# Substitution by substitution: a minibinder for YceD

The target is YceD, the large ribosomal RNA subunit accumulation protein, from the Vibrionaceae family of bacteria. Its site combines hydrophobic side chains, acidic patches and exposed loop backbone, and a 65-residue helical minibinder addresses it mainly through the binder's third helix.

Target sequence: MQKVKIPRTVDPIKAAQKRLDYDGIIQVDLFKRLEETVGGVKCDADVSLSFGFDEQRLVVISGKASIEVDLQCQRCNEVFPHRCDVDFTYTPNLGKKSEDAPESYDLVDRNEYGEVDLIQLVEDEFIIGLPQVAMHDQSDCRVDSDNMVFGDIPDEVPEDKPNPFDVLKSLKR

Starting binder: KFKELFMKLIKAVKPIKDIVNSEDFQELIQILTEVKNSKGRGSKKKLLIKLKEFILKIFIKEKQQ

Every structure and outcome here is a model's prediction, and none has been tested at the bench. Each mutant is compared with the parent sequence, meaning the best design up to that point.

## I60L

Predicted binding by the I60L mutant resembles that of the parent sequence, which stays in place. On helix 3, the binder's Ile60 rests against target Thr37 and Val38. Leucine keeps only the Val38 contact, while binder Leu56 picks up target Gln132. Moving the branch point of this side chain seems to matter little.

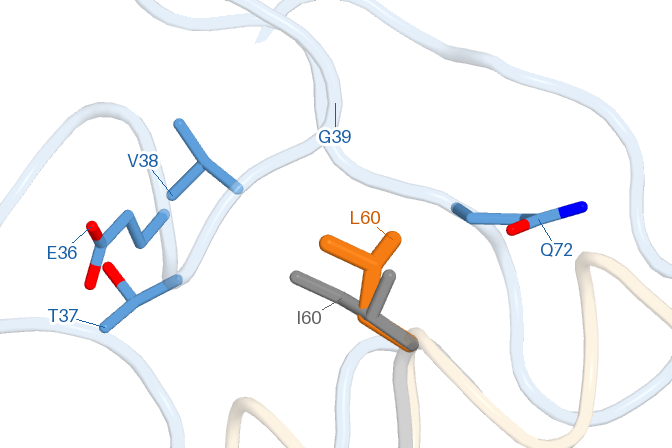
I60L near target Thr37 and Val38, with the old binder overlaid on the new pose, the old side chain gray, the new one orange and target residues blue. Dashes in these pictures mark polar contacts in a single prediction; some don't hold up in repeat predictions, and the text doesn't count them.

## E53T

E53T likely leaves complex formation unaffected and is not carried forward. Binder Glu53, on helix 3, forms a salt bridge with target Arg33 and lies against Thr37 and Ile127. The shorter, neutral threonine retains just Thr37, and binder Lys8 gains a contact with target Gln132. The salt bridge appears dispensable, perhaps because pairing charges barely repays the cost of taking them out of water.

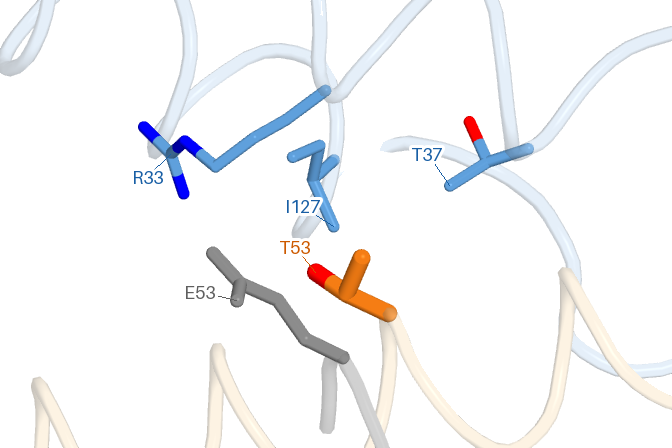
E53T with target Arg33, Thr37 and Ile127.

## K11G + K63M

By the model's reckoning, K11G + K63M is a stronger binder, and it becomes the parent sequence. Binder position 11, in helix 1, has no lasting target contact as either residue. At the end of helix 3, Lys63 touches target Gln72, Gln74 and Asn77, hydrogen bonding to Asn77 and the Gln74 backbone. Methionine gives up those bonds but still lies along both glutamines. An uncharged chain may sit there more comfortably, though neither substitution can be credited alone.

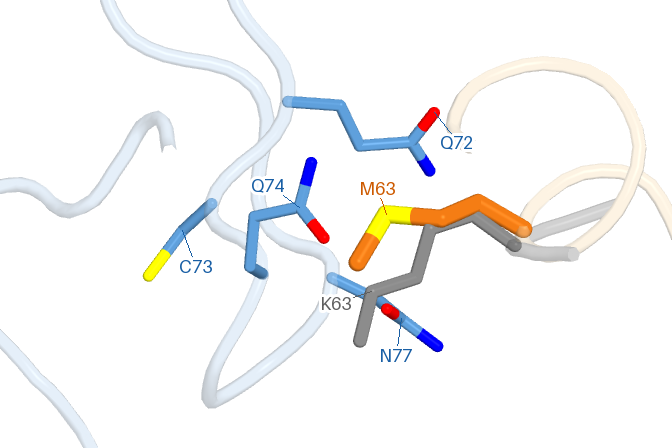
K63M with target Gln72, Gln74 and Asn77, the old binder overlaid on the new pose.

## P15Y + F59M

The P15Y + F59M mutant is a keeper, predicted to bind better, and takes over as the parent sequence. In binder helix 1, Pro15 makes no steady contact, whereas tyrosine reaches target Val133, Met148 and Phe150. In helix 3, Phe59 leans on target Gln74, while methionine only grazes Gln74, Gln132 and Val133. Binder Leu28 also meets target Pro164. The new hydrophobic packing could explain the gain, as could removing a proline from a helix, but the two substitutions are not separated.

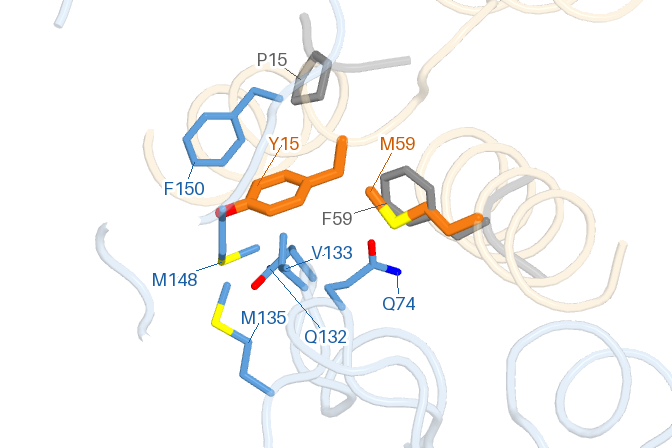
P15Y + F59M with target Gln74, Gln132, Val133, Met148 and Phe150.

## L28Q + L56Y

The computed outcome for L28Q + L56Y is strongly negative for binding, so the parent sequence stands. Before the change, binder Leu28 in helix 2 touches target Pro164, and Leu56 in helix 3 nestles among target Thr37, Leu130 and Gln132. The model cannot place the mutant reliably, leaving no new contacts to interpret. Tyrosine may be too bulky for that niche, or glutamine may weaken the binder's hydrophobic packing.

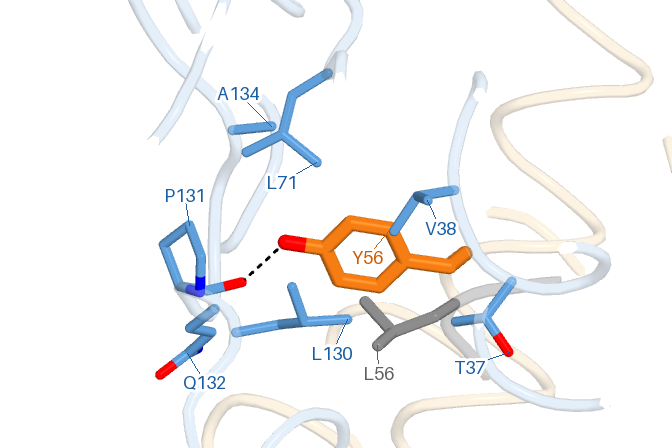
L56Y with target Thr37, Leu130 and Gln132.

## K36R

Relative to the parent sequence, K36R is expected to bind about the same, and it is set aside. The lysine in binder helix 2 brushes target Ser170, and arginine brushes Leu171 instead. Binder Leu56 loses its contact with target Gln132. Trading one long, positive side chain for another at a marginal contact plausibly changes little.

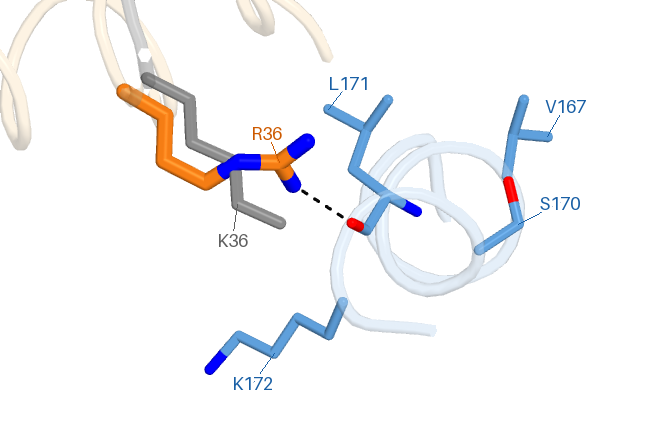
K36R with target Ser170 and Leu171.

## G42A

Predicted binding by G42A surpasses that of the parent sequence, which it replaces. Early in binder helix 3, Gly42 hardly reaches target Leu107, but alanine's methyl group settles against both Leu107 and Val108. It probably fills a small gap, and alanine also favors a helix more than glycine does.

The pose shifts as well. Binder Lys8 swaps its packing against target Gln132 for a backbone hydrogen bond, binder Tyr15 leaves target Val133, and binder Leu28 leaves target Pro164.

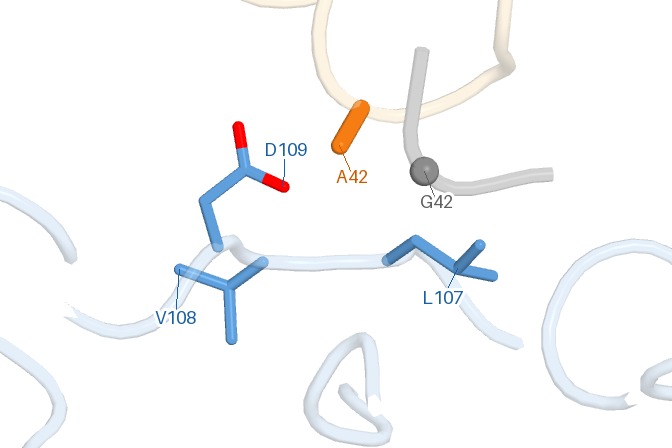
G42A with target Leu107, Val108 and Asp109.

## L5M + R41K

L5M + R41K likely disfavors complex formation severely and is discarded. In binder helix 1, methionine touches target Ile128 just as Leu5 does. In helix 3, Arg41 hydrogen bonds to the backbone of target Glu99, Ala101, Pro102 and Tyr105 and lies against Leu107. Lysine bonds only to the backbone of Glu103 and Tyr105, and the bond from binder Lys8 to target Gln132 disappears too. The thinner network around position 41 is a plausible cause, though Met5 may contribute.

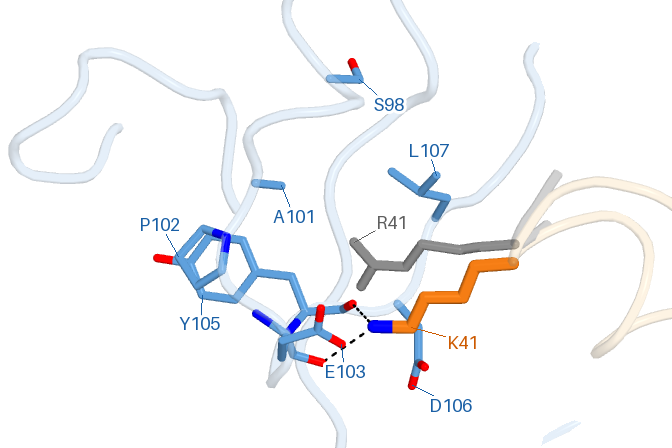
R41K with target Ala101, Pro102, Glu103, Tyr105 and Leu107.

## I49M + M59L

The model rates I49M + M59L a much weaker binder, so the parent sequence is retained. Both positions lie in binder helix 3. Ile49 sits against target Asp124 and Ile128, and methionine adds Ile127. Met59 rests on target Gln74, while leucine merely skims Gln74, Gln132 and Phe150. These modest changes do not explain so large a drop.

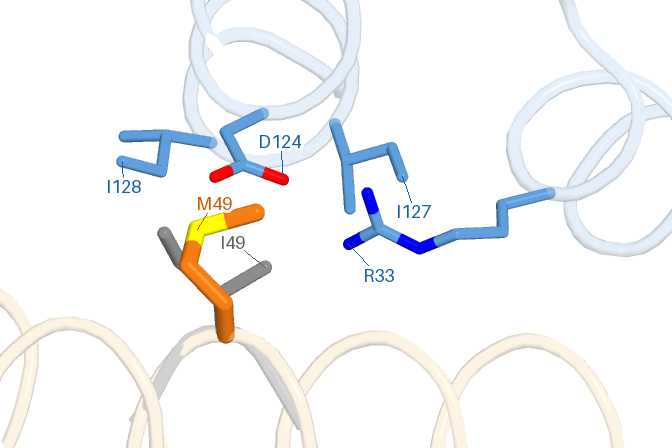
I49M with target Asp124, Ile127 and Ile128.

## N37Q + I49V + Q64N

N37Q + I49V + Q64N earns its place as the new parent sequence, with better predicted binding. Binder position 37, in helix 2, stays clear of the target. In helix 3, Val49 keeps isoleucine's contacts with target Asp124 and Ile128, and Asn64 grazes target Gln72, where glutamine had no steady partner.

Binder Lys52 gains packing against target Gln132, and a close approach between two negative charges, binder Glu53 and target Asp124, disappears. The smaller valine might let the helix settle better, but all three substitutions share the result.

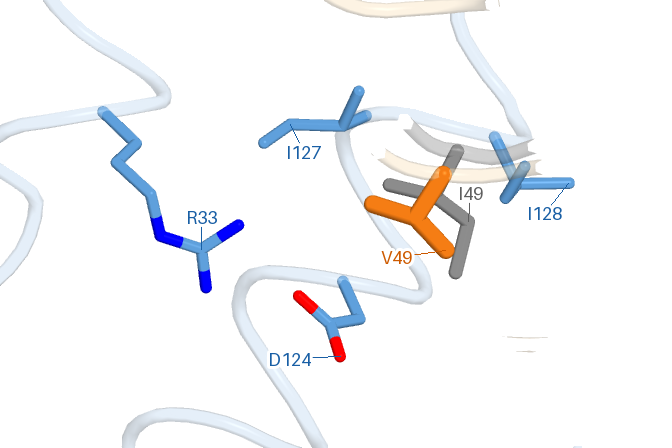
I49V with target Arg33, Asp124, Ile127 and Ile128.

## K8Q + I19R

For K8Q + I19R, computed binding is essentially flat, and the parent sequence is unchanged. Both positions are in binder helix 1. Lys8's backbone hydrogen bond to target Gln132 gives way to glutamine's faint contacts with Gln132 and Ile153. Position 19 has no steady partner either way, and binder Val13 replaces Lys17 against target Leu171. The lost hydrogen bond seems not to be essential.

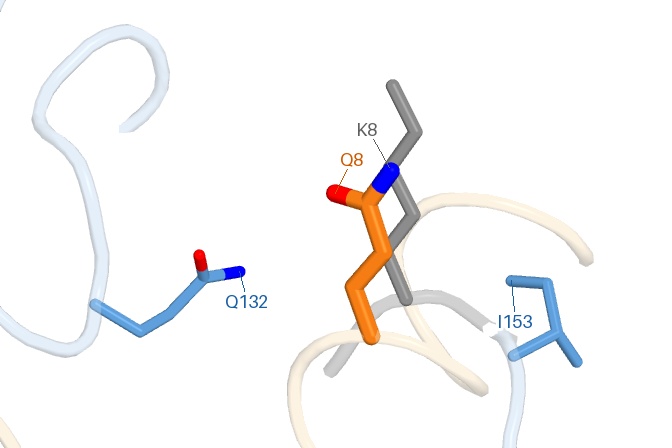
K8Q with target Gln132 and Ile153.

## V49I + K57R

Compared with the parent sequence, V49I + K57R is predicted to bind worse, and it is dropped. In binder helix 3, isoleucine at 49 touches the same target residues as valine, Asp124 and Ile128. Arginine at 57 still lies against target Glu36 but lacks lysine's salt bridge to it. Binder Ile10 also loses target Val167. The result fits a preference for valine at 49, without isolating it from the change at 57.

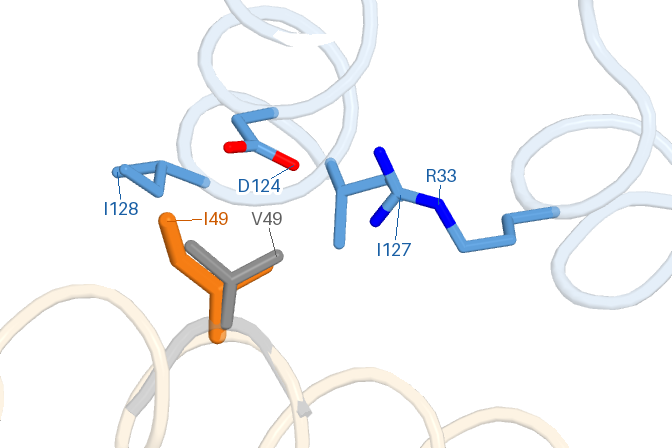
V49I with target Asp124, Ile127 and Ile128.

## K45R + V49R

Binding by K45R + V49R is predicted to trail the parent sequence by a wide margin, and neither substitution is kept. In helix 3, binder Lys45 hydrogen bonds to target Tyr90 and forms salt bridges with Asp106 and Glu125, while Val49 sits one turn along against Asp124 and Ile128. No trustworthy pose emerges for the mutant. Arginines might seem suited to such acidic surroundings, but their bulk may not fit, and one of them puts a charge against hydrophobic Ile128.

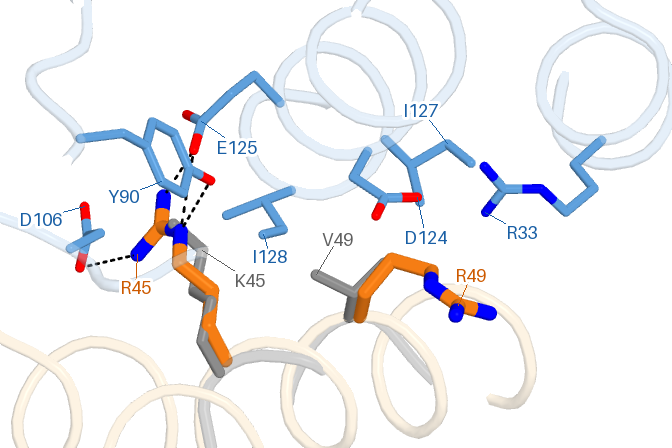
K45R + V49R with target Tyr90, Asp106, Asp124, Glu125 and Ile128.

## R41K

On its own, R41K likely disfavors complex formation, so the arginine stays. Lysine keeps the contact with target Leu107 and the hydrogen bond to the Tyr105 backbone, but loses the bonds to Glu99, Ala101 and Pro102. Binder Ala42 slips off target Val108, while binder Val49 gains target Ile127. Since the charge is unchanged, the likely lesson is geometric: arginine's broad guanidinium group can serve several backbone carbonyls in a way that lysine's single amine cannot.

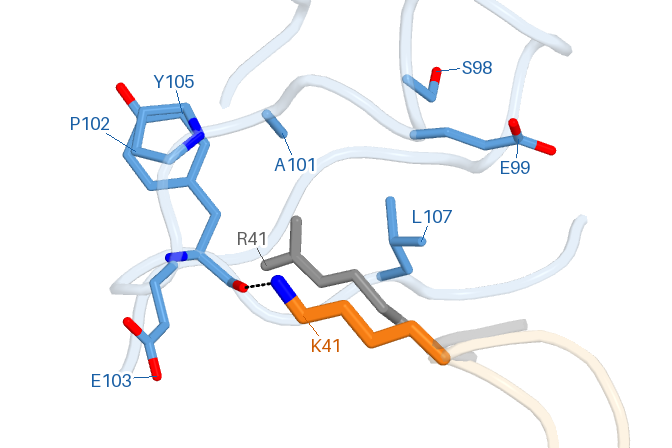
R41K with target Glu99, Ala101, Pro102, Tyr105 and Leu107.

## I60L in the current parent sequence

As the model sees it, I60L is as good a binder as the parent sequence, and isoleucine is retained. Binder Ile60's packing against target Thr37 and Val38 becomes glancing contact with those residues, Glu36 and Gln72. Binder Ile10 loses target Val167. A neutral result in two backgrounds suggests that this position tolerates some looseness.

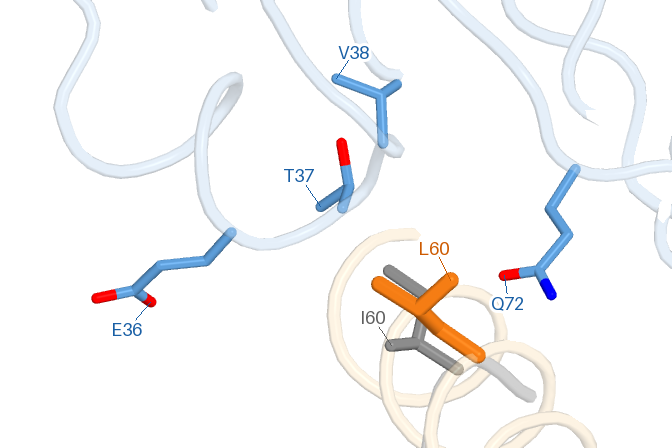
I60L with target Glu36, Thr37, Val38 and Gln72.

## A42F

A42F is one to drop, with far worse predicted binding. Phenylalanine keeps binder Ala42's contacts with target Leu107 and Val108 and adds Asp109. Next door, however, binder Arg41 loses its packing and its own backbone hydrogen bond with target Glu99, and binder Phe25 loses target Leu171. A space that welcomes a methyl group apparently cannot take a ring without disturbing its neighbors.

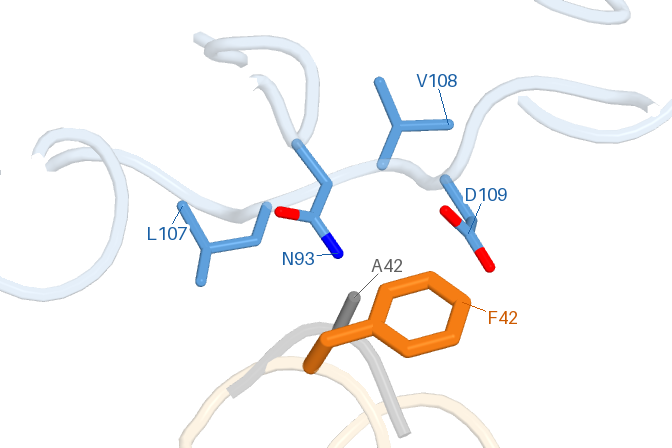
A42F with target Leu107, Val108 and Asp109.

## K36I + K57L

The computed outcome for K36I + K57L is neutral for binding, and the parent sequence holds. In binder helix 2, Lys36 now lies against target Phe165, and isoleucine touches Pro164 instead. In helix 3, leucine at 57 trades the salt bridge with target Glu36 for packing against Glu36 and Thr37.

Binder Ala12 and Tyr15 gain target Gln132 and Val133, respectively, while Phe6, Lys8 and Lys17 each lose a contact. These changes may cancel, but the Glu36 salt bridge looks optional, so its loss alone is a doubtful explanation for V49I + K57R.

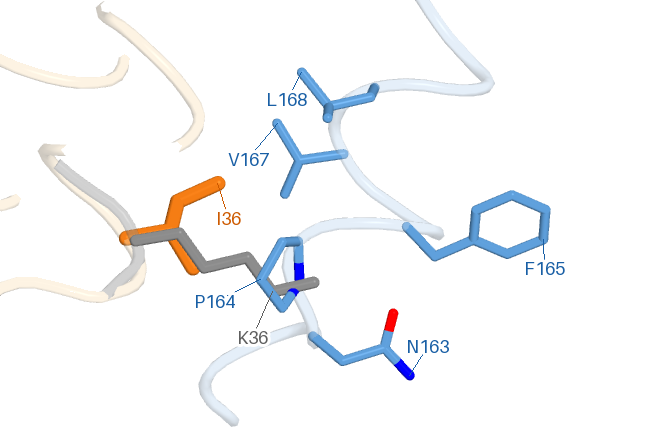
K36I with target Pro164, Phe165, Val167 and Leu168.

## What YceD wants from a binder

The best design carries K11G, P15Y, N37Q, G42A, I49V, F59M, K63M and Q64N. It is predicted to bind far better than the starting binder, with a confidently modelled interface.

Final binder: KFKELFMKLIGAVKYIKDIVNSEDFQELIQILTEVKQSKGRASKKKLLVKLKEFILKIMIKEMNQ

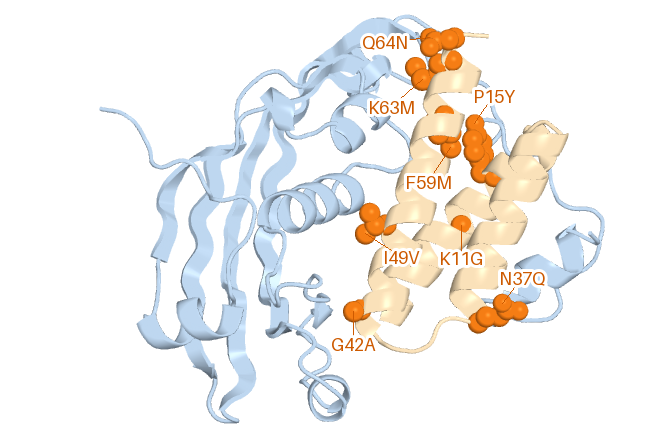
The final complex, with the target pale blue, the binder pale orange and side chains that differ from the start shown as orange spheres.

The predictions favor an interface carried by binder helix 3. The clearest preferences are arginine at 41, bonding to the target backbone between Glu99 and Tyr105, and a small alanine at 42 against target Leu107 and Val108. Binder Lys45 pairs with target Asp106 and Glu125, and Lys52 bonds to the backbone of target Ile127, Ile128 and Leu130, although neither is varied alone.

Compact hydrophobic side chains appear to suit binder positions 49, 56 and 60, with valine, leucine and isoleucine in the best design. Methionine at 63 lies along target Gln72, Gln74 and Asn77. Helices 1 and 2 add largely hydrophobic contacts, with binder Leu5 on target Ile128 and Phe6, Ile10, Phe25, Ile29 and Leu32 against the target's tail, from Pro164 onward.

The model is relaxed about binder position 36 and the salt bridges from 53 and 57. It disfavors lysine at 41 and a bulky ring at 42. On the less certain evidence of paired substitutions, it also argues against larger side chains at 45, 49 and 56.